# Substitutions in a nanobody against an actinomycete methyltransferase domain

Target, a methyltransferase domain-containing protein from Actinomycetes: MLAVTAVPERIRWAVEVVDPRPGDRVLEVGCGPGVAAGLVCRRLVTGRLLAVDRSAIAIARTGARNAEYVSAGLLEVRRCTVEELRVSGMDRAFSVDVNVFWTGPAERALAALHRALRPGGELFVLYGAGPGDRERITRTVAAALAGHGFTDVSVLSSAAGTGVRATRDQPGHVSNPGNPRPATTT

Starting nanobody (VHH): QVQLVESGGGLVQAGGSLRLSCAASGYMWFRDSAGWYRQAPGKERELVAGIHWMTVKLYYADSVKGRFTISRDNAKNTVYLQMNSLKPEDTAVYYCAAWPWFRWHNSYWGQGTQVTVSS

Modelled complex:
Amino acid sequence: MLAVTAVPERIRWAVEVVDPRPGDRVLEVGCGPGVAAGLVCRRLVTGRLLAVDRSAIAIARTGARNAEYVSAGLLEVRRCTVEELRVSGMDRAFSVDVNVFWTGPAERALAALHRALRPGGELFVLYGAGPGDRERITRTVAAALAGHGFTDVSVLSSAAGTGVRATRDQPGHVSNPGNPRPATTT
Amino acid sequence: QVQLVESGGGLVQAGGSLRLSCAASGYMWFRDSAGWYRQAPGKERELVAGIHWMTVKLYYADSVKGRFTISRDNAKNTVYLQMNSLKPEDTAVYYCAAWPWFRWHNSYWGQGTQVTVSS
Repeated sequence: MLAVTAVPERIRWAVEVVDPRPGDRVLEVGCGPGVAAGLVCRRLVTGRLLAVDRSAIAIARTGARNAEYVSAGLLEVRRCTVEELRVSGMDRAFSVDVNVFWTGPAERALAALHRALRPGGELFVLYGAGPGDRERITRTVAAALAGHGFTDVSVLSSAAGTGVRATRDQPGHVSNPGNPRPATTT
Repeated sequence: QVQLVESGGGLVQAGGSLRLSCAASGYMWFRDSAGWYRQAPGKERELVAGIHWMTVKLYYADSVKGRFTISRDNAKNTVYLQMNSLKPEDTAVYYCAAWPWFRWHNSYWGQGTQVTVSS
């Protein structure tokens, strides 16, 4: 009962926006205390969540909060920066309140996310509601994504938060046995 | 090296049944979960059935609920999809898939098995 009211509104909104499907491979960058990780894992059946943060404290808290999902293999928690990621084939990737995408040279972080996502996979860079110039932040992130191999870039806005959604580009219209033809984007 | 081999597809009349099999080389392949996907011409690939063994979570697409059943035989390292009351709209190439529980690279897919349901 009381734990239900502890979910921050920005996190509830973020998970609704990301909308992970039962079979999705999902990446969370900057998992913090693991509240979003728990909500994502509740939606997964055959999929998995990789939750990363550079803070050892964040990793410990995420692992403890979500111990049942870690032991079941639905969640892996890893201490690393986004630039250090060496994964691929993610269906969806997201972050909530992670500053690297607008405060510094985002190029390495965006390249790492581009490598991590499958062609046609979706990226959500999200921020909670709060003081400051959220419109400037989302414009900066949107421009960076458009310049770094992401298409269908759009700004998201709500009372709970704001952010940017984008699709990882597809290198031509190549077919393969497991994914014969990716969906056409406009 | 892990390989997935689907079998059991074919041509069947509407209302009929087929049982698809997916055999995996390697004992770790189906430890956590397994899924069956399908792709019809001109459509996106969709997950039609999935199971997570340790949490006992199940998923069936609305279009197949009550007609399809996913199961496993641990002794044979094989996952099945029992497809009953087949309809022409079930016509597709069917793929099994699973994550290697220790990897975050692209998922491994079999070559697929064609299911064709004639009216």

Residues are numbered sequentially along each chain, without an antibody numbering scheme. All structures here are predicted, and the verdicts on binding are computed from their interfaces rather than measured.

The site combines a helix end and adjoining loop (target C41 to T46), a second helix end and loop around A72 and L74, and strands bearing R25, R48, L50 and E76. The nanobody's CDR1 meets target T46, CDR2 reaches both helix ends, and CDR3 lies against the strands. Each variant is compared with its parent, the best design up to that point.

## S33G

Binder S33, in CDR1, rests against target T46. Relative to the parent, S33G makes the nanobody a poorer predicted binder. The variant has no reliable pose; glycine may give up a small contact while loosening the loop.

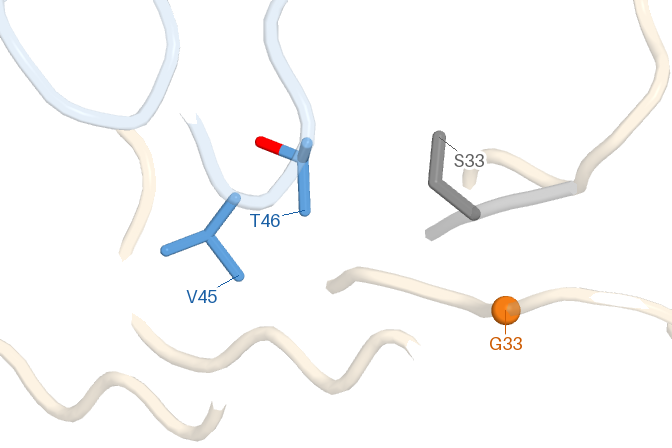
S33G beside target V45 and T46, with the old side chain gray, the new one orange and target residues blue, as in all close-ups. In every panel, a dashed line is a polar contact in that particular model; the text follows the consensus of the predictions, so the two can differ.

## D32Y

The neighboring CDR1 residue, D32, makes no consistent contact with the target. In the computational screen, D32Y is predicted to weaken binding. No dependable complex emerges, and the parent's contacts do not explain the loss. The starting design remains the parent.

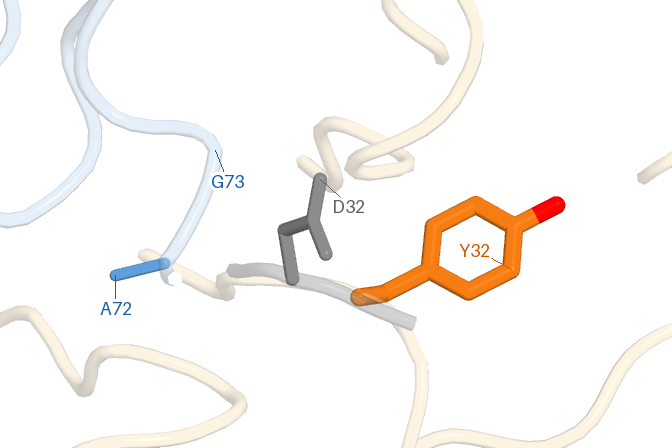
D32Y near target A72 and G73.

## K57F

Binder K57, in CDR2, hydrogen-bonds to the backbone of target C41, R42 and L44 and lies against V45. With K57F, the nanobody likely ranks far below the parent as a binder. Its placement becomes uncertain. A helix end exposes backbone carbonyls that suit a positively charged donor, and phenylalanine presumably leaves them unsatisfied.

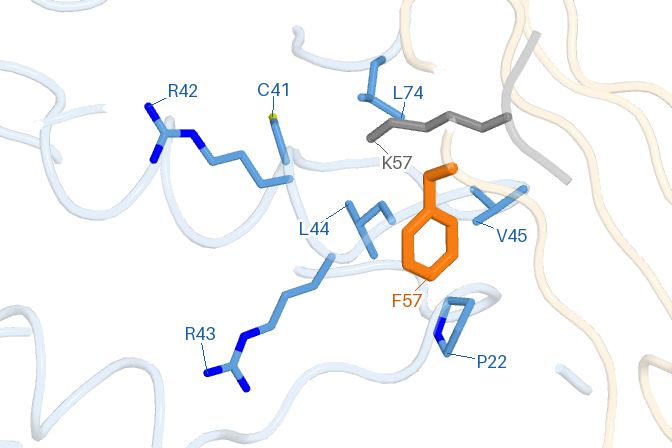
K57F among target P22, C41 to V45, and L74.

## H105N

In CDR3, H105 only grazes target R25, R86 and S88. H105N yields a poorer predicted binder than the parent. The model settles on no trustworthy pose, and such faint contacts offer little explanation, though the histidine might support the loop around binder W104.

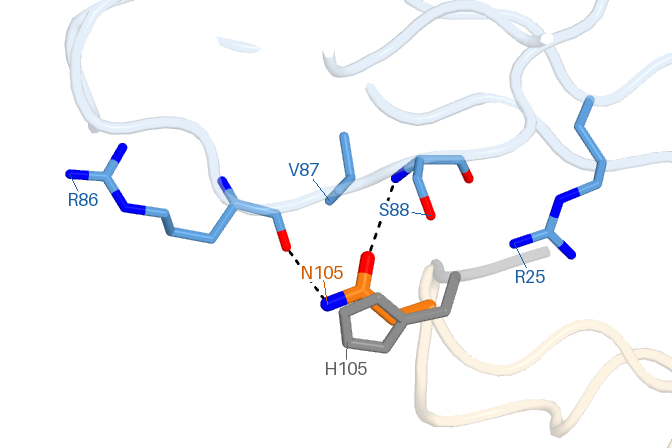
H105N near target R25, R86, V87 and S88.

## S33L

This substitution puts a branched hydrocarbon in place of the serine that touches target T46. S33L is predicted to weaken binding, and the complex cannot be modelled with confidence. With glycine also disfavored, the position seems to need a side chain but to have little room for one.

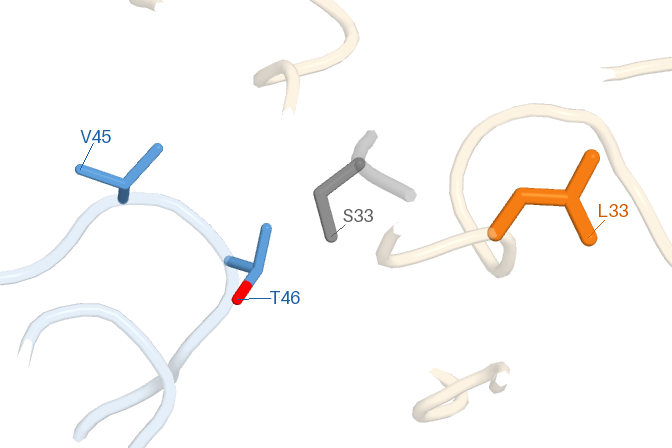
S33L, laid onto the parent's pose, beside target V45 and T46.

## W99N

Binder W99, in CDR3, packs against target R25. With W99N, the nanobody likely ranks above the parent as a binder. The asparagine trades that packing for a hydrogen bond to the backbone of target T46. A compact, neutral side chain may fit this polar spot more easily than an indole. W99N is carried forward.

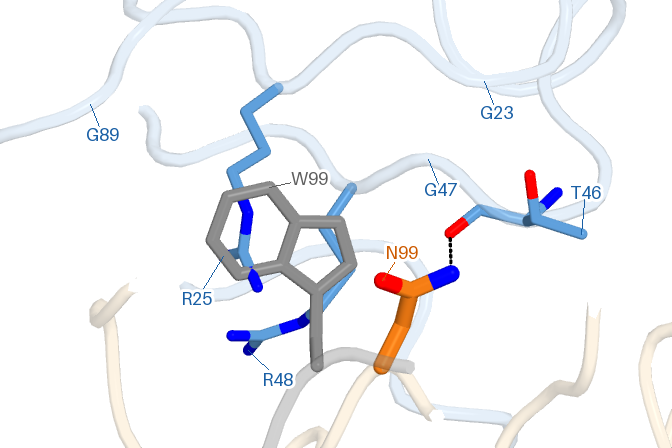
W99N among target G23, R25, T46, G47, R48 and G89.

## A34R

Binder A34, in CDR1, makes only glancing contact with target T46. Relative to the parent, A34R gives an equivalent predicted binder. Arginine likewise just brushes T46, while binder K57 loses its hydrogen bonds to target C41 and L44. The long side chain appears to find no useful partner, and it is not kept.

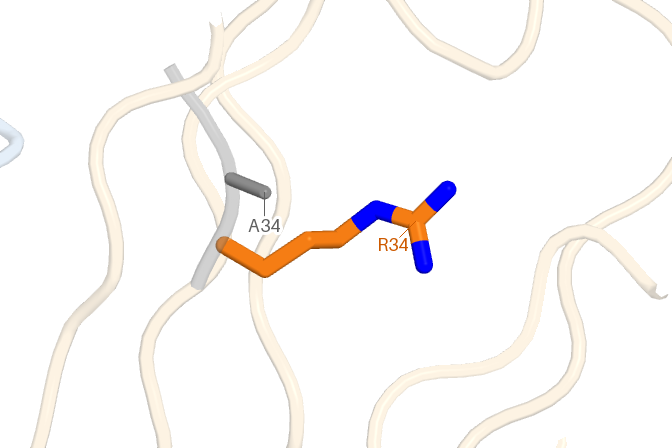
A34R, with no target residue close enough to be drawn.

## K57Y

Tyrosine replaces the lysine that bonds to the backbone of target C41, R42 and L44. The screen predicts that K57Y greatly weakens binding, and no credible pose results. A hydroxyl on a rigid, neutral ring is apparently no substitute for a flexible, charged donor.

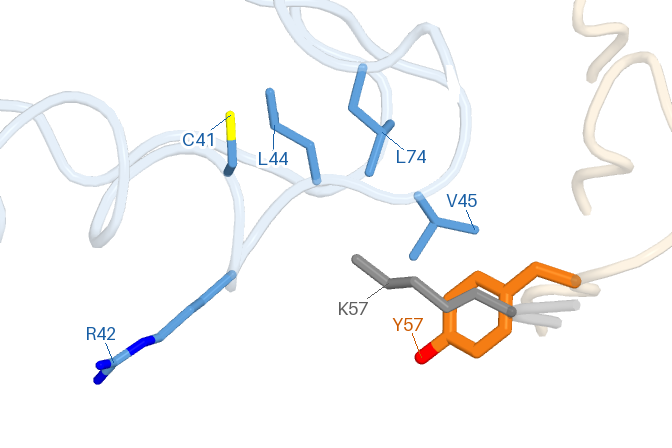
K57Y among target C41, R42, L44, V45 and L74.

## N99T

In the parent, binder N99 hydrogen-bonds to the backbone of target T46. With N99T, the nanobody likely ranks alongside the parent as a binder. Threonine holds no steady target contact, which suggests that the earlier gain owes more to removing tryptophan than to the new hydrogen bond. N99 stays.

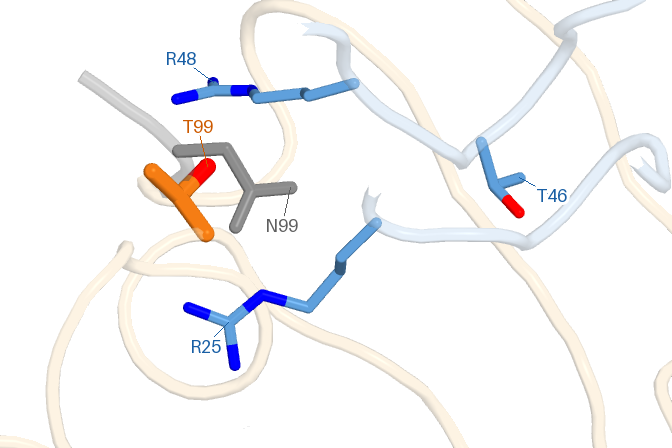
N99T near target R25, T46 and R48.

## G50N

Binder G50, in CDR2, lightly touches target V45 and T46. G50N makes the nanobody a much poorer predicted binder than the parent. The variant lacks a well-defined pose. Glycine probably leaves space for the target loop to approach, and asparagine would crowd it.

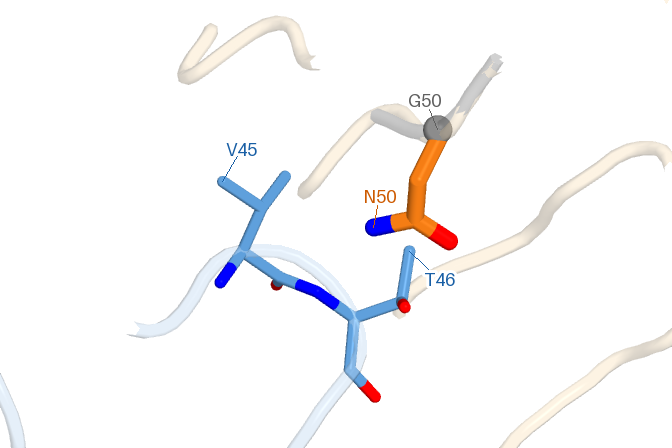
G50N, laid onto the parent's pose, beside target V45 and T46.

## S33D

In the current parent, binder S33 both packs against target T46 and hydrogen-bonds to its backbone. S33D is predicted to weaken binding sharply, leaving no reliable complex. Aspartate cannot donate a hydrogen bond as serine can, and burying its charge against the loop is likely to be costly.

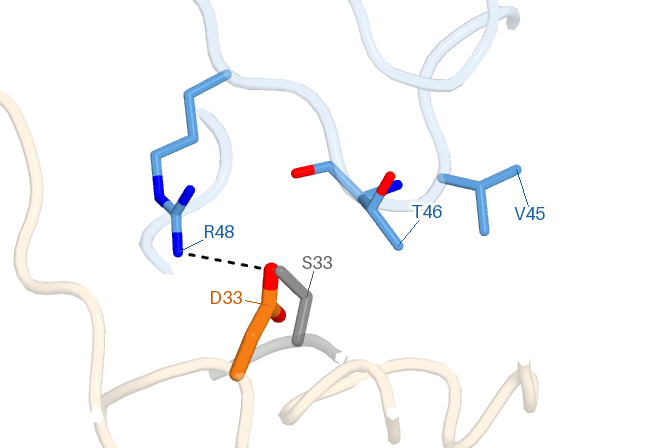
S33D near target V45, T46 and R48.

## P100W and W104P

Both substitutions fall in CDR3. P100 skims target R48, whereas W104 packs against R25, R48, L49, L50, E76, V87 and M90 and hydrogen-bonds to E76. With the pair, the nanobody likely ranks below the parent as a binder. No pose is convincing. Losing the indole's broad contact is a plausible cause, but moving a proline could also reshape the loop, and neither change is tested alone.

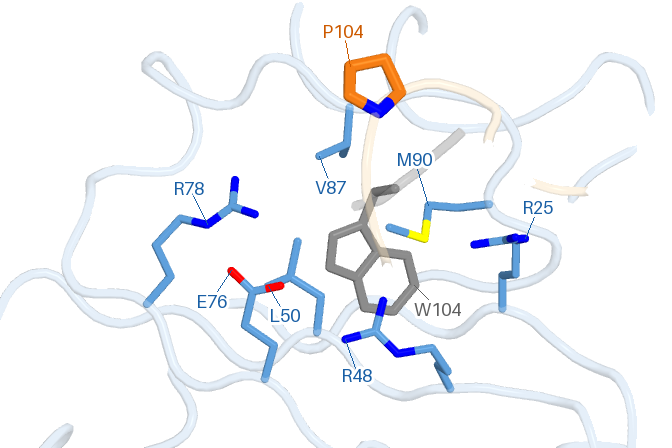
W104P, laid onto the parent's pose, among target R25, R48, L50, E76, R78, V87 and M90.

## S33R

Arginine replaces the serine that packs and hydrogen-bonds at target T46. Relative to the parent, S33R gives a far poorer predicted binder, with no settled placement. Since glycine, leucine and both charges all fare worse, serine's combination of small size and a neutral hydroxyl seems to matter.

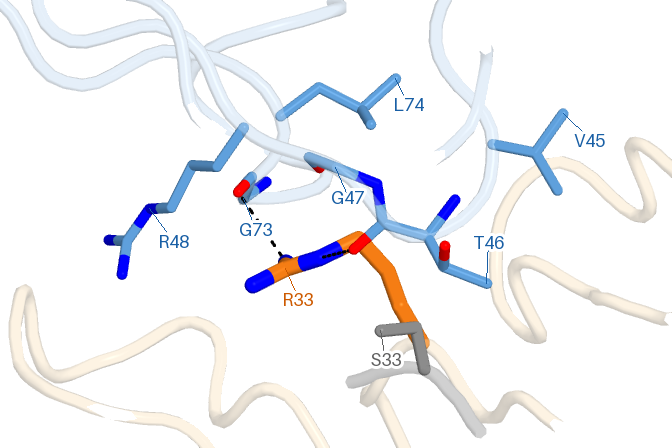
S33R near target V45 to R48, G73 and L74.

## N99D

This substitution turns the amide that bonds to the backbone of target T46 into a carboxylate. The screen predicts much weaker binding for N99D and finds no dependable pose. Threonine is tolerated without that bond, so the likelier problem is a poorly solvated negative charge, despite the target's nearby R25.

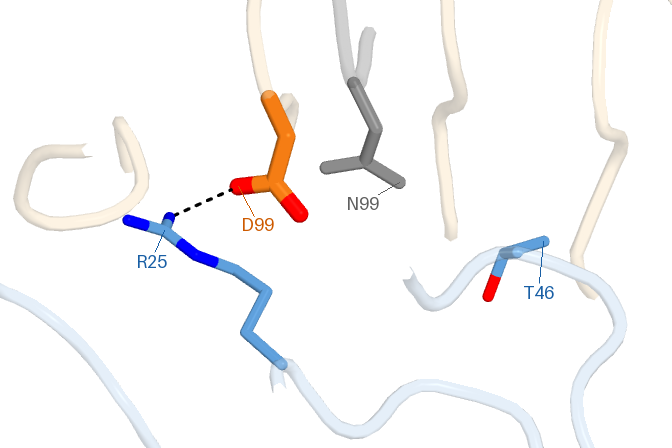
N99D near target R25 and T46.

## K57I and N106T

Binder K57 bonds to the backbone of target C41, R42 and L44, while N106, in CDR3, has only marginal contact with target R25 and G89. With K57I and N106T, the nanobody likely ranks far below the parent as a binder. Its pose is unresolved. Loss of the charged donor would fit the results for phenylalanine and tyrosine, although N106T may contribute.

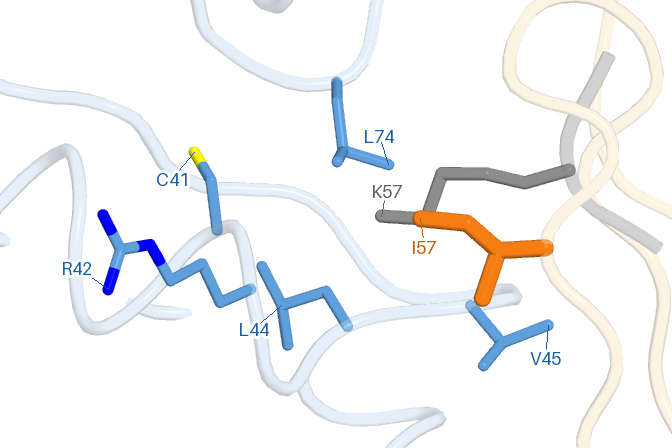
K57I among target C41, R42, L44, V45 and L74.

## T55L

Binder T55, in CDR2, scarcely reaches target A72 and L74. Relative to the parent, T55L makes the nanobody a better predicted binder. Leucine packs against target Y69, A72 and L74, probably covering a hydrophobic patch that threonine is too short and polar to use. The gain comes even though binder W101 loses its backbone hydrogen bond to target R48, and W104 its contact with V87. T55L is carried forward.

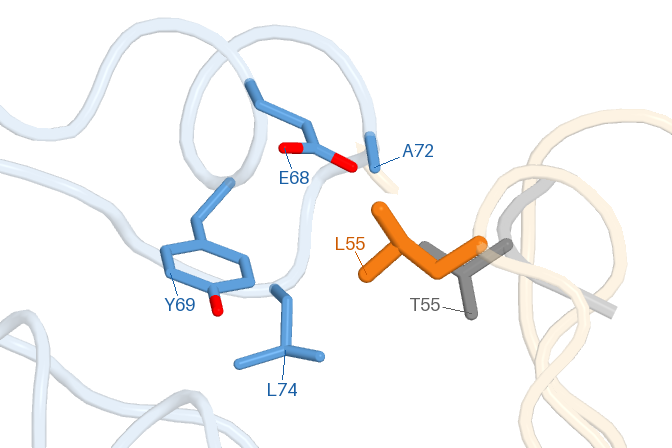
T55L among target E68, Y69, A72 and L74.

## K57R and S107E

Binder K57 bonds to the backbone of target C41, R42 and L44 and packs against V45; S107, in CDR3, just grazes target R25. Together, K57R and S107E are predicted to strengthen binding.

R57 keeps the backbone bonds to C41 and L44, packs against R42 and V45, and adds a hydrogen bond to target Y69. E107 has no persistent contact. In the framework, binder Y37 now packs against target G23 and bonds to its backbone, and binder E44 forms a salt bridge with target R118. Binder N99 loses its bond to T46. Arginine plausibly preserves lysine's role while reaching further, but the pairing prevents crediting either substitution alone. Both are kept.

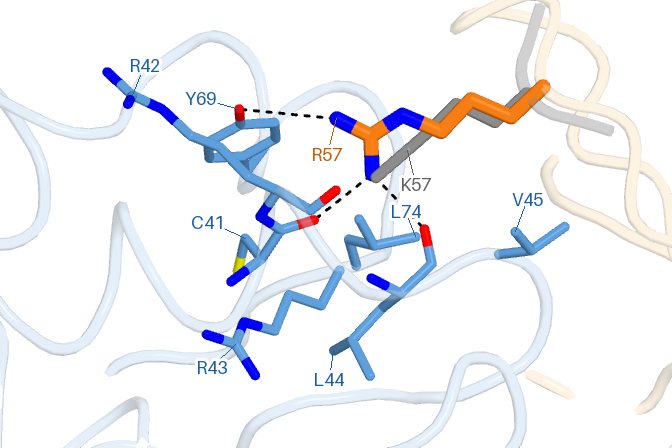
K57R among target C41 to V45, Y69 and L74.

## The resulting design

The best design overall carries T55L, K57R, W99N and S107E. It is predicted to bind far better than the starting nanobody, and its interface is modelled with confidence.

Final sequence: QVQLVESGGGLVQAGGSLRLSCAASGYMWFRDSAGWYRQAPGKERELVAGIHWMLVRLYYADSVKGRFTISRDNAKNTVYLQMNSLKPEDTAVYYCAANPWFRWHNEYWGQGTQVTVSS

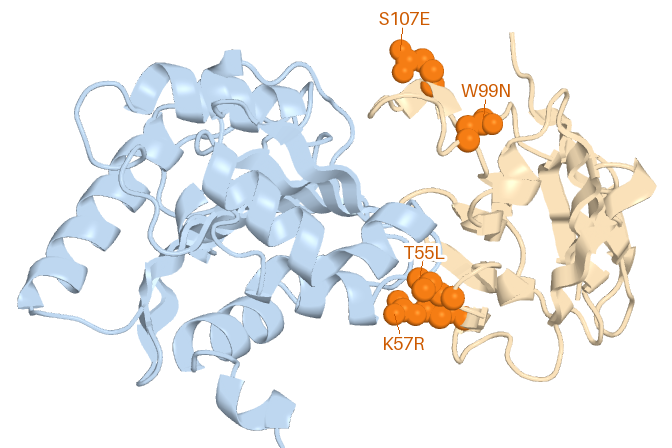
The final complex, with the target pale blue, the binder pale orange and side chains that differ from the start as orange spheres.

## What the target wants from a binder

The predictions favor a long, positively charged donor at binder position 57, facing the backbone of target C41 to L44. Beside it, they favor leucine at 55 on the patch of target Y69, A72 and L74, where binder H52 and M54 also make contact. Binder W104 provides the broadest contact, across the target's strands, though its importance is not tested in isolation. Binder Y37, L47 and Y59 cover the target's P22 and G23 region, and E44 pairs with target R118; these roles rest on modelled contacts alone.

Near target V45 and T46, the predictions favor small, neutral residues: serine at binder position 33, glycine at 50, and asparagine or threonine at 99. They disfavor aromatic residues at 57, glycine, bulk or charge at 33, asparagine at 50, and tryptophan or aspartate at 99. Binder D32 and H105 also appear worth retaining, since sparse contact does not guarantee that a position is free to change.